Mutating a nanobody against a bacterial YdhG-like domain-containing protein

Target sequence: MSGNKTKPNNVSVDEFLATVSQERADEARKIIAIMARITGEPAVMWGPSIIGFGSVHYKYDSGREGDMPLLGFSPRKASLTIYFMEGFDQYEDELAQLGKVRTSKGCLYVTKLTNIDIGVLTNMIESSYKLYIKT

Starting nanobody, numbered sequentially along the chain: QVQLVESGGGLVQPGGSLRLSCAASGITFSIPTMGWYRQAPGKQRELVARSLINGAAIYADSVKGRFTISRDNDKSTVYLQMNSLKPEDTAVYYCNIMIFDFEEPTDSSSWGQGTQVTVSS

Co-folded model of the target and the binder:
């Protein structure tokens, strides 16, 4: 049986942002502006809480397949979660300058955007995107 | 449960070549990012190479031009071709997989048991 897969859906981003706090929605709109500018793609809801930009198709040996966004983030109660699917090994200098964040292997957690250097974050997002659009 | 099985390590002379393989099983969700790390005695584990879903690769500076990562999605296998091996490449090499869940915005990773590569005359 197939597991759950994140897919683009017809819920507008504005409708979704109305369900989160005003502060989180304002922060999310700043990240949306950054990612939309970098990708040239519109913000689209993926599943219940992910705001994604662009699309790529994947397929496993089992025949399971689906789509995923090239860039994405989720405005969560505790933090903004921003995906860096390449991990953070190449971002040591940026992370040292970024400000107050936490990372997992491939997620950046930002409790509050005013605690970080948005310019450094923008550079990281741009670098991440360039990895996925190489010709 | 994701499981990773590495193979291909061994003893080789400087300038020689080895090809590491890592077979993954149990992948049921999301896009895996697959890669190789290494850990020499007394050092921290470091990234060697990482293969992204689009086929792009990231390499540590110390191995660029000498190592090539590739993947066979049909076999859920990632490879590391190591050419022009140097004594400083001696380490345990670990396969790593990162899996992202886009419904619950979290990630997870799994590691293999490691395979020893020894470069010595």
């Amino acid at each position: 049986m197939s597991g759950n897969k994140t897919k683009p859906n017809n819920v507008s981003v504005d409708e979704f942002l109305a369900t989160v706090s005003q502060e989180r929605a304002d922060e999310a709109r700043k990240i949306i502006a950054i990612m939309a500018r970098i990708t040239g793609e519109p913000a689209v809801m993926w599943g219940p809480s992910i705001i994604g930009f662009g699309s790529v198709h994947y397929k496993y040996d089992s025949g399971r397949e689906g789509d995923m966004p090239l860039l994405g983030f989720s405005p969560r109660k505790a933090s903004l979660t921003i995906y860096f699917m390449e991990g953070f090994d190449q971002y040591e200098d940026e992370l040292a300058q970024l400000g107050k964040v936490r990372t997992s292997k491939g997620c950046l957690y930002v409790t509050k955007l005013t605690n970080i250097d948005i310019g450094v974050l923008t550079n990281m997002i741009e670098s991440s995107y360039k990895l996925y659009i190489k010709t | 449960q994701v499981q990773l099985v590495e193979s291909g390590g061994g003893l080789v002379q400087p300038g020689g070549s080895l090809r590491l393989s890592c077979a993954a099983s149990g992948i049921t969700f999301s896009i895996p990012t697959m890669g190789w790390y290494r850990q020499a005695p007394g050092k921290q584990r470091e990234l060697v190479a990482r293969s992204l879903i689009n086929g792009a690769a990231i390499y540590a500076d110390s191995v660029k031009g000498r190592f090539t990562i590739s993947r066979d999605n049909d076999k859920s296998t990632v490879y590391l071709q190591m050419n022009s091996l140097k004594p400083e490449d001696t380490a345990v090499y670990y396969c790593n997989i990162m899996i992202f869940d886009f419904e619950e915005p979290t990630d997870s990773s799994s590691w293999g048991q490691g395979t020893q590569v020894t470069v010595s005359s």

All structures and effects here come from computer prediction, and none has been confirmed by experiment.

What happens when the starting nanobody takes isoleucine in place of Thr33 in CDR1, serine in place of Asn54 in CDR2 and valine in place of Met98 in CDR3? Result: the variant scores below the start, which remains the baseline. Ile33 trades a hydrogen bond to the backbone of target Met85 for packing. Ser54 still touches target Tyr132 but loses the backbone bonds to it and Leu131, while Val98 keeps the contact with target Lys105. No one mutation can be blamed.

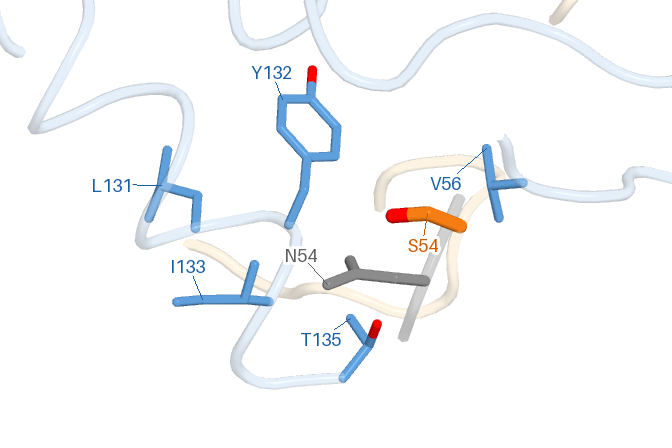
Serine in place of Asn54 near target Leu131 and Tyr132, with the old side chain gray, the new one orange and target residues blue. Each close-up shows one of several predicted models, with close polar atoms joined by dashes; a bond that most other predictions lack is treated as absent in the text.

What about tyrosine in place of Pro32 in CDR1? Result: this variant is expected to be a stronger binder and becomes the baseline. Proline had no steady contact, whereas tyrosine packs against target Tyr60 and bonds to it through its own backbone. Tyrosine brings an aromatic ring and a backbone NH that proline lacks, though these may be only part of the reason.

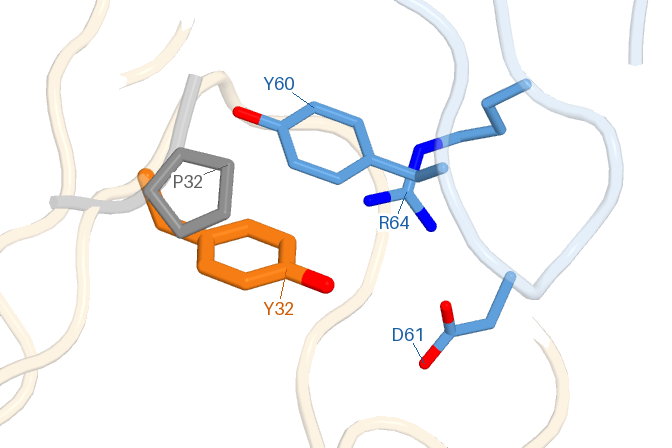
Tyrosine in place of Pro32, with target Tyr60, Asp61 and Arg64.

Does methionine in place of Glu103 in CDR3 make a difference? Result: it scores level with the baseline and is not kept. Glutamate only grazed target Lys5, and methionine rests against target Pro48 instead. The acidic group appears dispensable here.

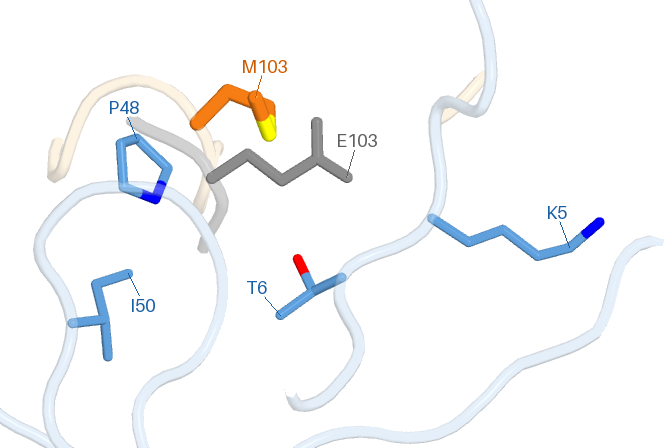
Methionine in place of Glu103, with target Lys5, Thr6, Pro48 and Ile50.

How does aspartate in place of Ser109 in CDR3 fare? Result: the variant scores above the baseline and replaces it. Both residues lie against target Lys105, but aspartate offers that positive side chain an opposite charge, a plausible source of the gain. In the same loop, Glu103 adds hydrogen bonds to the backbone of target Lys5 and Thr6, and Asp107 adds one to that of target Cys107.

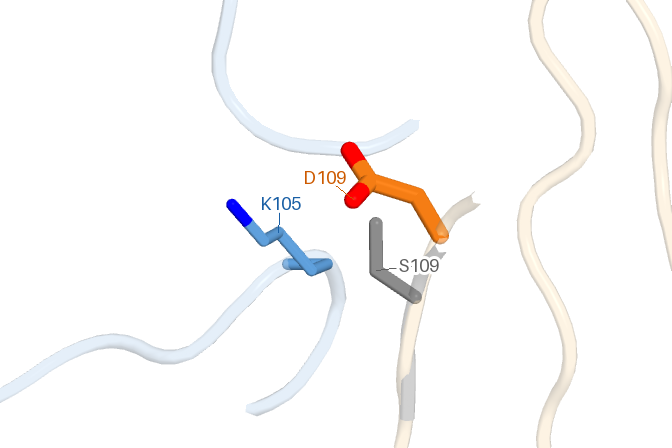
Aspartate in place of Ser109, with target Lys105.

What comes of tyrosine in place of Ala56 in CDR2? Result: predicted binding is about the same, and alanine stays. Alanine just brushed target Leu131 and Lys134, while the larger ring packs against Lys134. An exposed, flexible lysine may offer little reward for the extra contact.

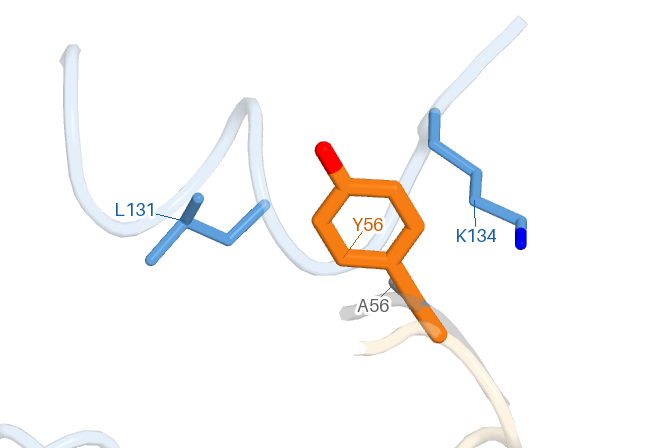
Tyrosine in place of Ala56, with target Leu131 and Lys134.

What if CDR1 takes glutamate in place of Ser30 and phenylalanine in place of Tyr32, while CDR3 takes tryptophan in place of Phe100? Result: a weaker binder is expected, so all three are dropped. Glu30 gains a backbone bond to target Arg64, Phe32 holds on to target Tyr60, and Trp100 adds target Phe84 to its contacts with Met85 and Gly106. Elsewhere, the nanobody's Arg50 leaves target Glu86 and its Glu103 loses the bond to target Lys5. This variant cannot tell us which mutation is costly.

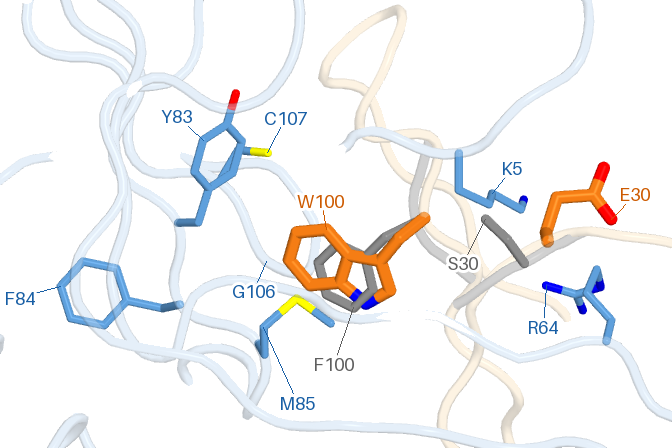
Tryptophan in place of Phe100 and glutamate in place of Ser30, with target residues including Arg64, Phe84, Met85 and Gly106.

What does aspartate in place of Asn54 do in CDR2? Result: it scores below the baseline and is set aside. Asparagine packed against target Tyr132 and bonded to its backbone, whereas aspartate only skims it and target Val56. The two side chains are nearly the same shape, so the likely trouble is a negative charge beside hydrophobic residues and a backbone carbonyl.

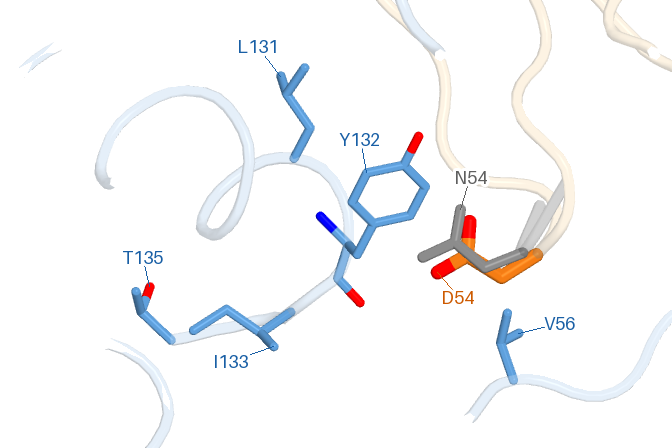
Aspartate in place of Asn54, with target Val56, Leu131, Tyr132 and Thr135.

And phenylalanine in place of Tyr32 in CDR1, on its own? Result: the variant is expected to bind more weakly, and tyrosine stays. The packing and backbone bond with target Tyr60 both survive, although the nanobody's Arg50 again leaves target Glu86. Only a hydroxyl has been removed, and the contacts at position 32 do not explain why it matters.

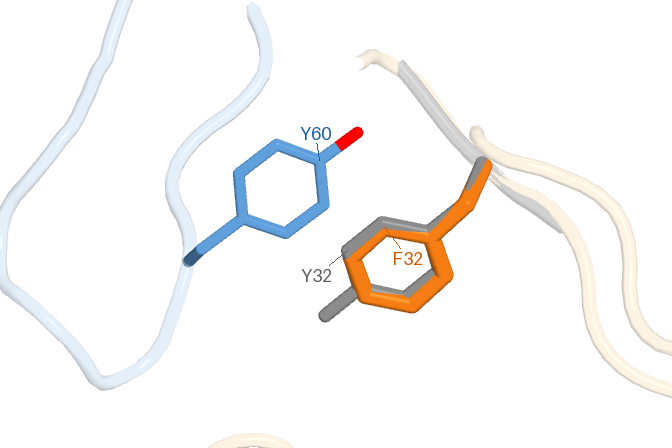
Phenylalanine in place of Tyr32, with target Tyr60.

How about leucine in place of Ser30, phenylalanine in place of Tyr32 and leucine in place of Phe100, across CDR1 and CDR3? Result: this combination scores below the baseline and is discarded. Leu30 gains a backbone bond to target Tyr60, and Phe32 keeps its contacts there. The smaller Leu100 retains target Met85 but loses Gly106, and the nanobody's Glu103 gives up its bonds to target Lys5 and Thr6. Since Phe32 is unfavorable alone, the leucines cannot be judged.

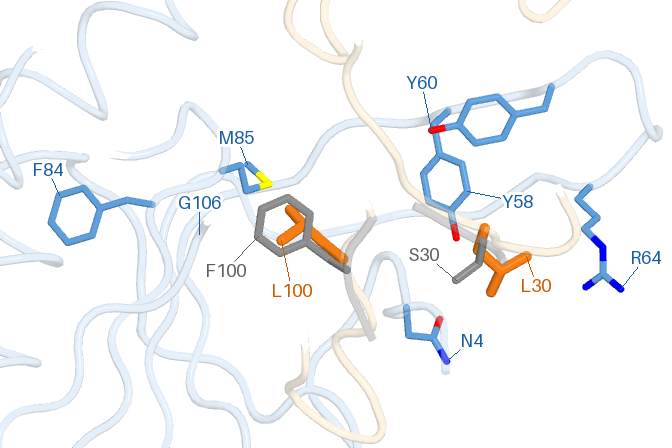
Leucine in place of Phe100 and of Ser30, with target residues including Tyr60, Met85 and Gly106.

What follows from arginine in place of Ser30 and valine in place of Ile31 in CDR1, with isoleucine in place of Met98 in CDR3? Result: the variant scores about even with the baseline, which stands. Arg30 makes a backbone bond to target Arg64. Val31 keeps target Tyr58 and Met68 but loses Met85, which the nanobody's Thr33 picks up, and Ile98 keeps target Lys105 but loses Gly87. The gains and losses may cancel.

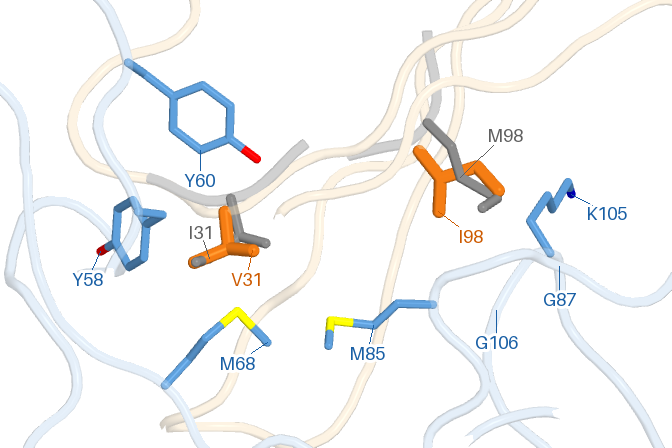
Valine in place of Ile31 and isoleucine in place of Met98, with target Tyr58, Met68, Met85, Gly87 and Lys105.

What is the effect of tryptophan in place of Leu52 in CDR2? Result: it is expected to be a much weaker binder, and leucine stays. Leucine sat against target Glu86, Leu131 and Tyr132. Tryptophan exchanges Leu131 for Met85, and the neighboring Ile53 comes away from target Met68. The double ring is probably too bulky for this spot beside the target's helix.

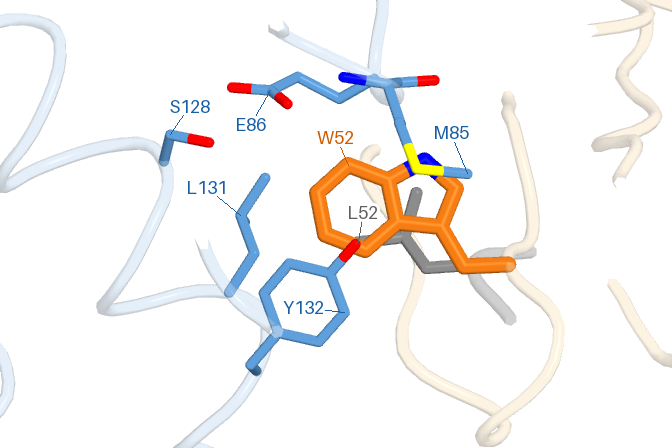
Tryptophan in place of Leu52, with target Met85, Glu86, Leu131 and Tyr132.

Does threonine in place of Ile31 in CDR1 change things? Result: the variant scores much like the baseline and is not adopted. Isoleucine packed against target Tyr58, Met68 and Met85, while the smaller, polar threonine makes only glancing contacts. That packing may count for less than it seems, or a new backbone bond from the nanobody's Phe102 to target Arg76 may compensate.

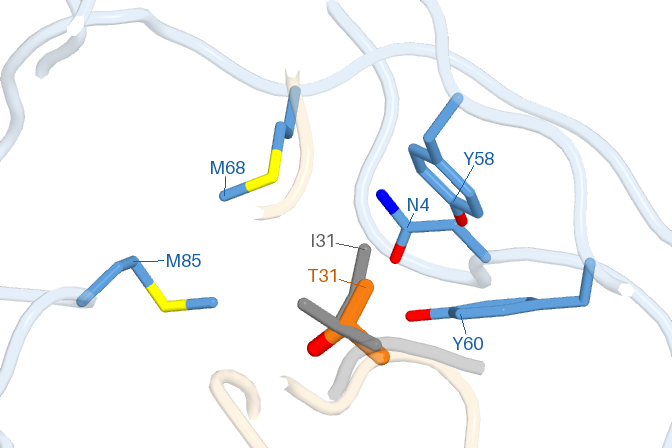
Threonine in place of Ile31, with target Tyr58, Tyr60, Met68 and Met85.

What happens with asparagine in place of Phe29 and serine in place of Tyr32 in CDR1, plus tyrosine in place of Glu103 in CDR3? Result: expected binding hardly changes, and neither does the baseline. Asn29 settles against target Arg64, Ser32 keeps only a faint contact with target Tyr60, and Tyr103 loses the bonds to target Lys5 and Thr6. Meanwhile the nanobody's Phe100 and Asp101 engage target Tyr83, which may offset the losses. In this company, Tyr32 is replaceable.

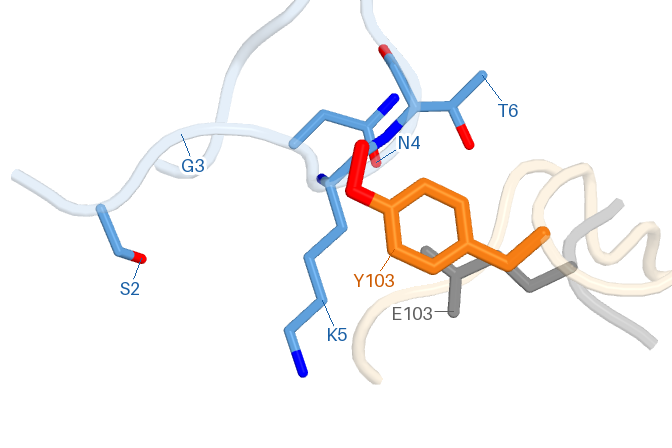
Tyrosine in place of Glu103, with the target stretch from Ser2 to Thr6.

What about isoleucine in place of Phe29 in CDR1? Result: it scores far below the baseline and is dropped. Phenylalanine only grazed target Met1 and Arg64, and isoleucine has no steady contact. However, the nanobody's Tyr32 loses target Tyr60 and its Ile31 loses target Met68, which a new salt bridge from its Arg50 to target Asp89 does not make up for. A side chain branched close to the backbone may reshape CDR1.

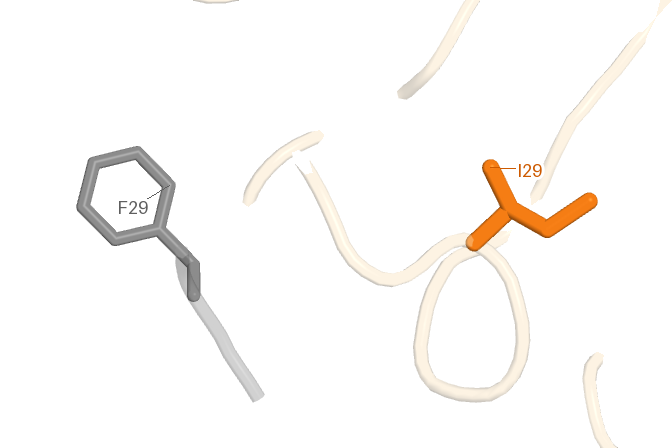
Isoleucine in place of Phe29, with the old nanobody laid onto the new pose and no target residue close enough to draw.

How does proline in place of Tyr32, the starting residue at this CDR1 position, fare now? Result: the variant is expected to be a weaker binder, so tyrosine remains. The packing and backbone bond with target Tyr60 disappear, and Ile31 next door loses target Met68. The nanobody's Arg50 again bridges to target Asp89, but proline seems to loosen CDR1 at a greater cost.

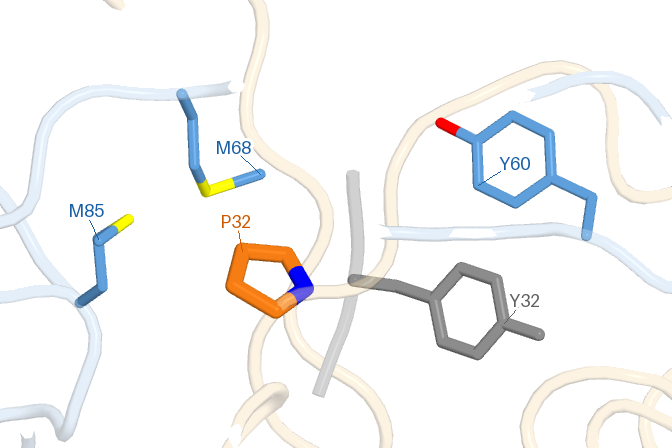
Proline in place of Tyr32, with target Tyr60, Met68 and Met85.

What does alanine in place of Pro105 do in CDR3? Result: this variant scores above the baseline and takes over. Proline packed against target Arg76 and Tyr83. Alanine packs against Arg76 and Thr81, and its backbone bonds to target Tyr109. The nanobody's Glu103 trades its bonds to target Lys5 and Thr6 for contacts with Pro48 and Arg76. Removing the proline ring probably lets the loop settle closer to the target's strands.

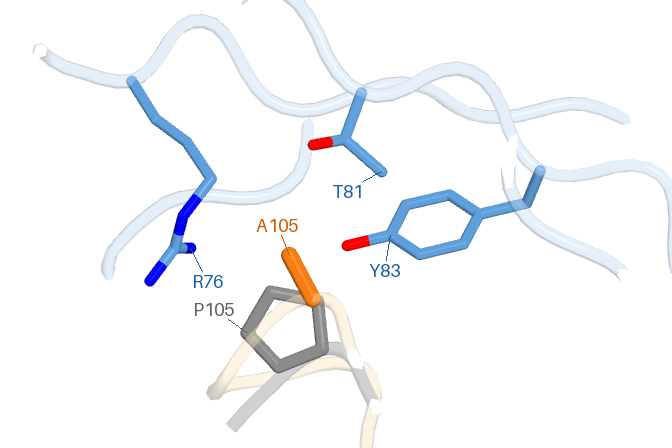
Alanine in place of Pro105, with target Arg76, Thr81 and Tyr83.

What comes of valine in place of Thr33, proline in place of Asn54 and isoleucine in place of Met98, one in each CDR? Result: a stronger binder is expected, and all three enter the baseline. Val33 only brushes target Met85, as threonine did. Pro54 gives up the bond to target Tyr132 and lightly touches His57 and Thr135, while Ile98 keeps target Lys105. The nanobody's Arg50 gains a bond to the backbone of target Glu86 and a salt bridge with Asp89. These may help, but they also appeared in lower-scoring variants, and no single mutation can take the credit.

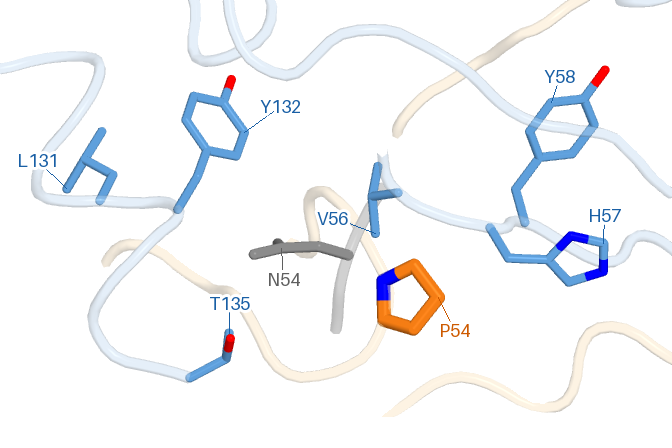
Proline in place of Asn54, with target residues including His57, Tyr132 and Thr135.

Does tyrosine in place of Phe29 in CDR1 matter? Result: it scores on a par with the baseline, and phenylalanine stays. The ring shifts from target Arg64 to Gly3, and the nanobody's Phe102 loses target Met68. The added hydroxyl appears to be tolerated without benefit.

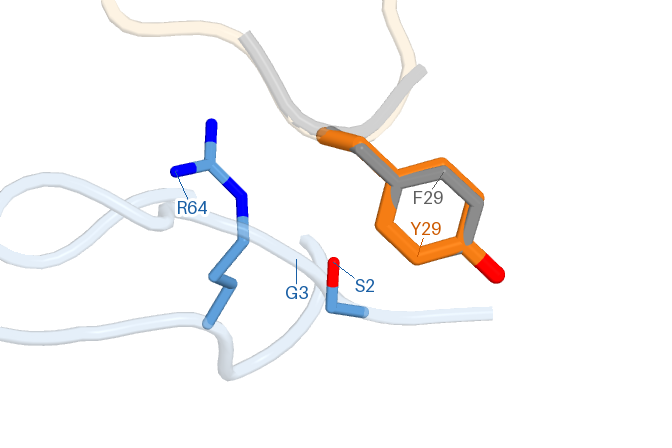
Tyrosine in place of Phe29, with target Ser2, Gly3 and Arg64.

The best design carries Tyr32, Val33, Pro54, Ile98, Ala105 and Asp109. It scores far above the start, with a confidently predicted interface.

Final nanobody: QVQLVESGGGLVQPGGSLRLSCAASGITFSIYVMGWYRQAPGKQRELVARSLIPGAAIYADSVKGRFTISRDNDKSTVYLQMNSLKPEDTAVYYCNIIIFDFEEATDSDSWGQGTQVTVSS

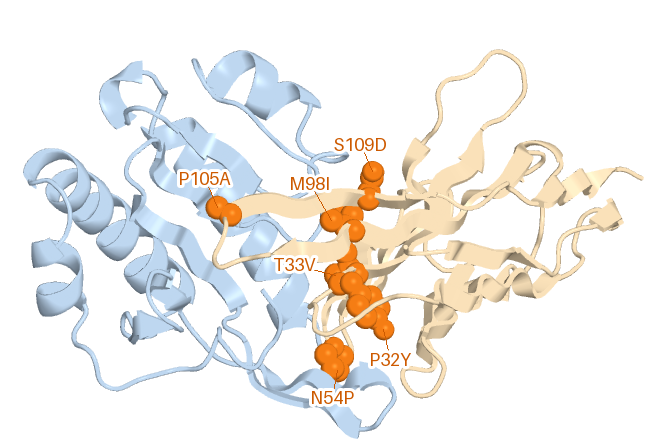
The final complex, with the target pale blue, the nanobody pale orange and side chains that differ from the start as orange spheres.

So what does this target want from a binder? The predictions favor tyrosine at nanobody position 32 against target Tyr60, a moderately sized leucine at 52 against target Leu131 and Tyr132, a small alanine at 105 by target Arg76 and Thr81, and an acidic residue at 109, which ends in a salt bridge with target Lys105. Val33, Pro54 and Ile98 are favored as a set.

Other nanobody residues carry the modelled interface without having been tested alone. The aromatic Phe100 and Phe102 cover the hydrophobic patch around target Met85, Asp107 hydrogen-bonds along target Ser104 to Cys107, and Tyr37 and the positive Arg50 hold target Asp89. Nanobody positions 31, 56 and 103 tolerate the substitutions tried.

The predictions argue most strongly against tryptophan at nanobody position 52 and isoleucine at 29, and also against aspartate at 54, proline at 105, and phenylalanine or proline at 32. They favor side chains whose size and charge suit the site and leave the loops well seated, since an added contact alone often brings no predicted gain.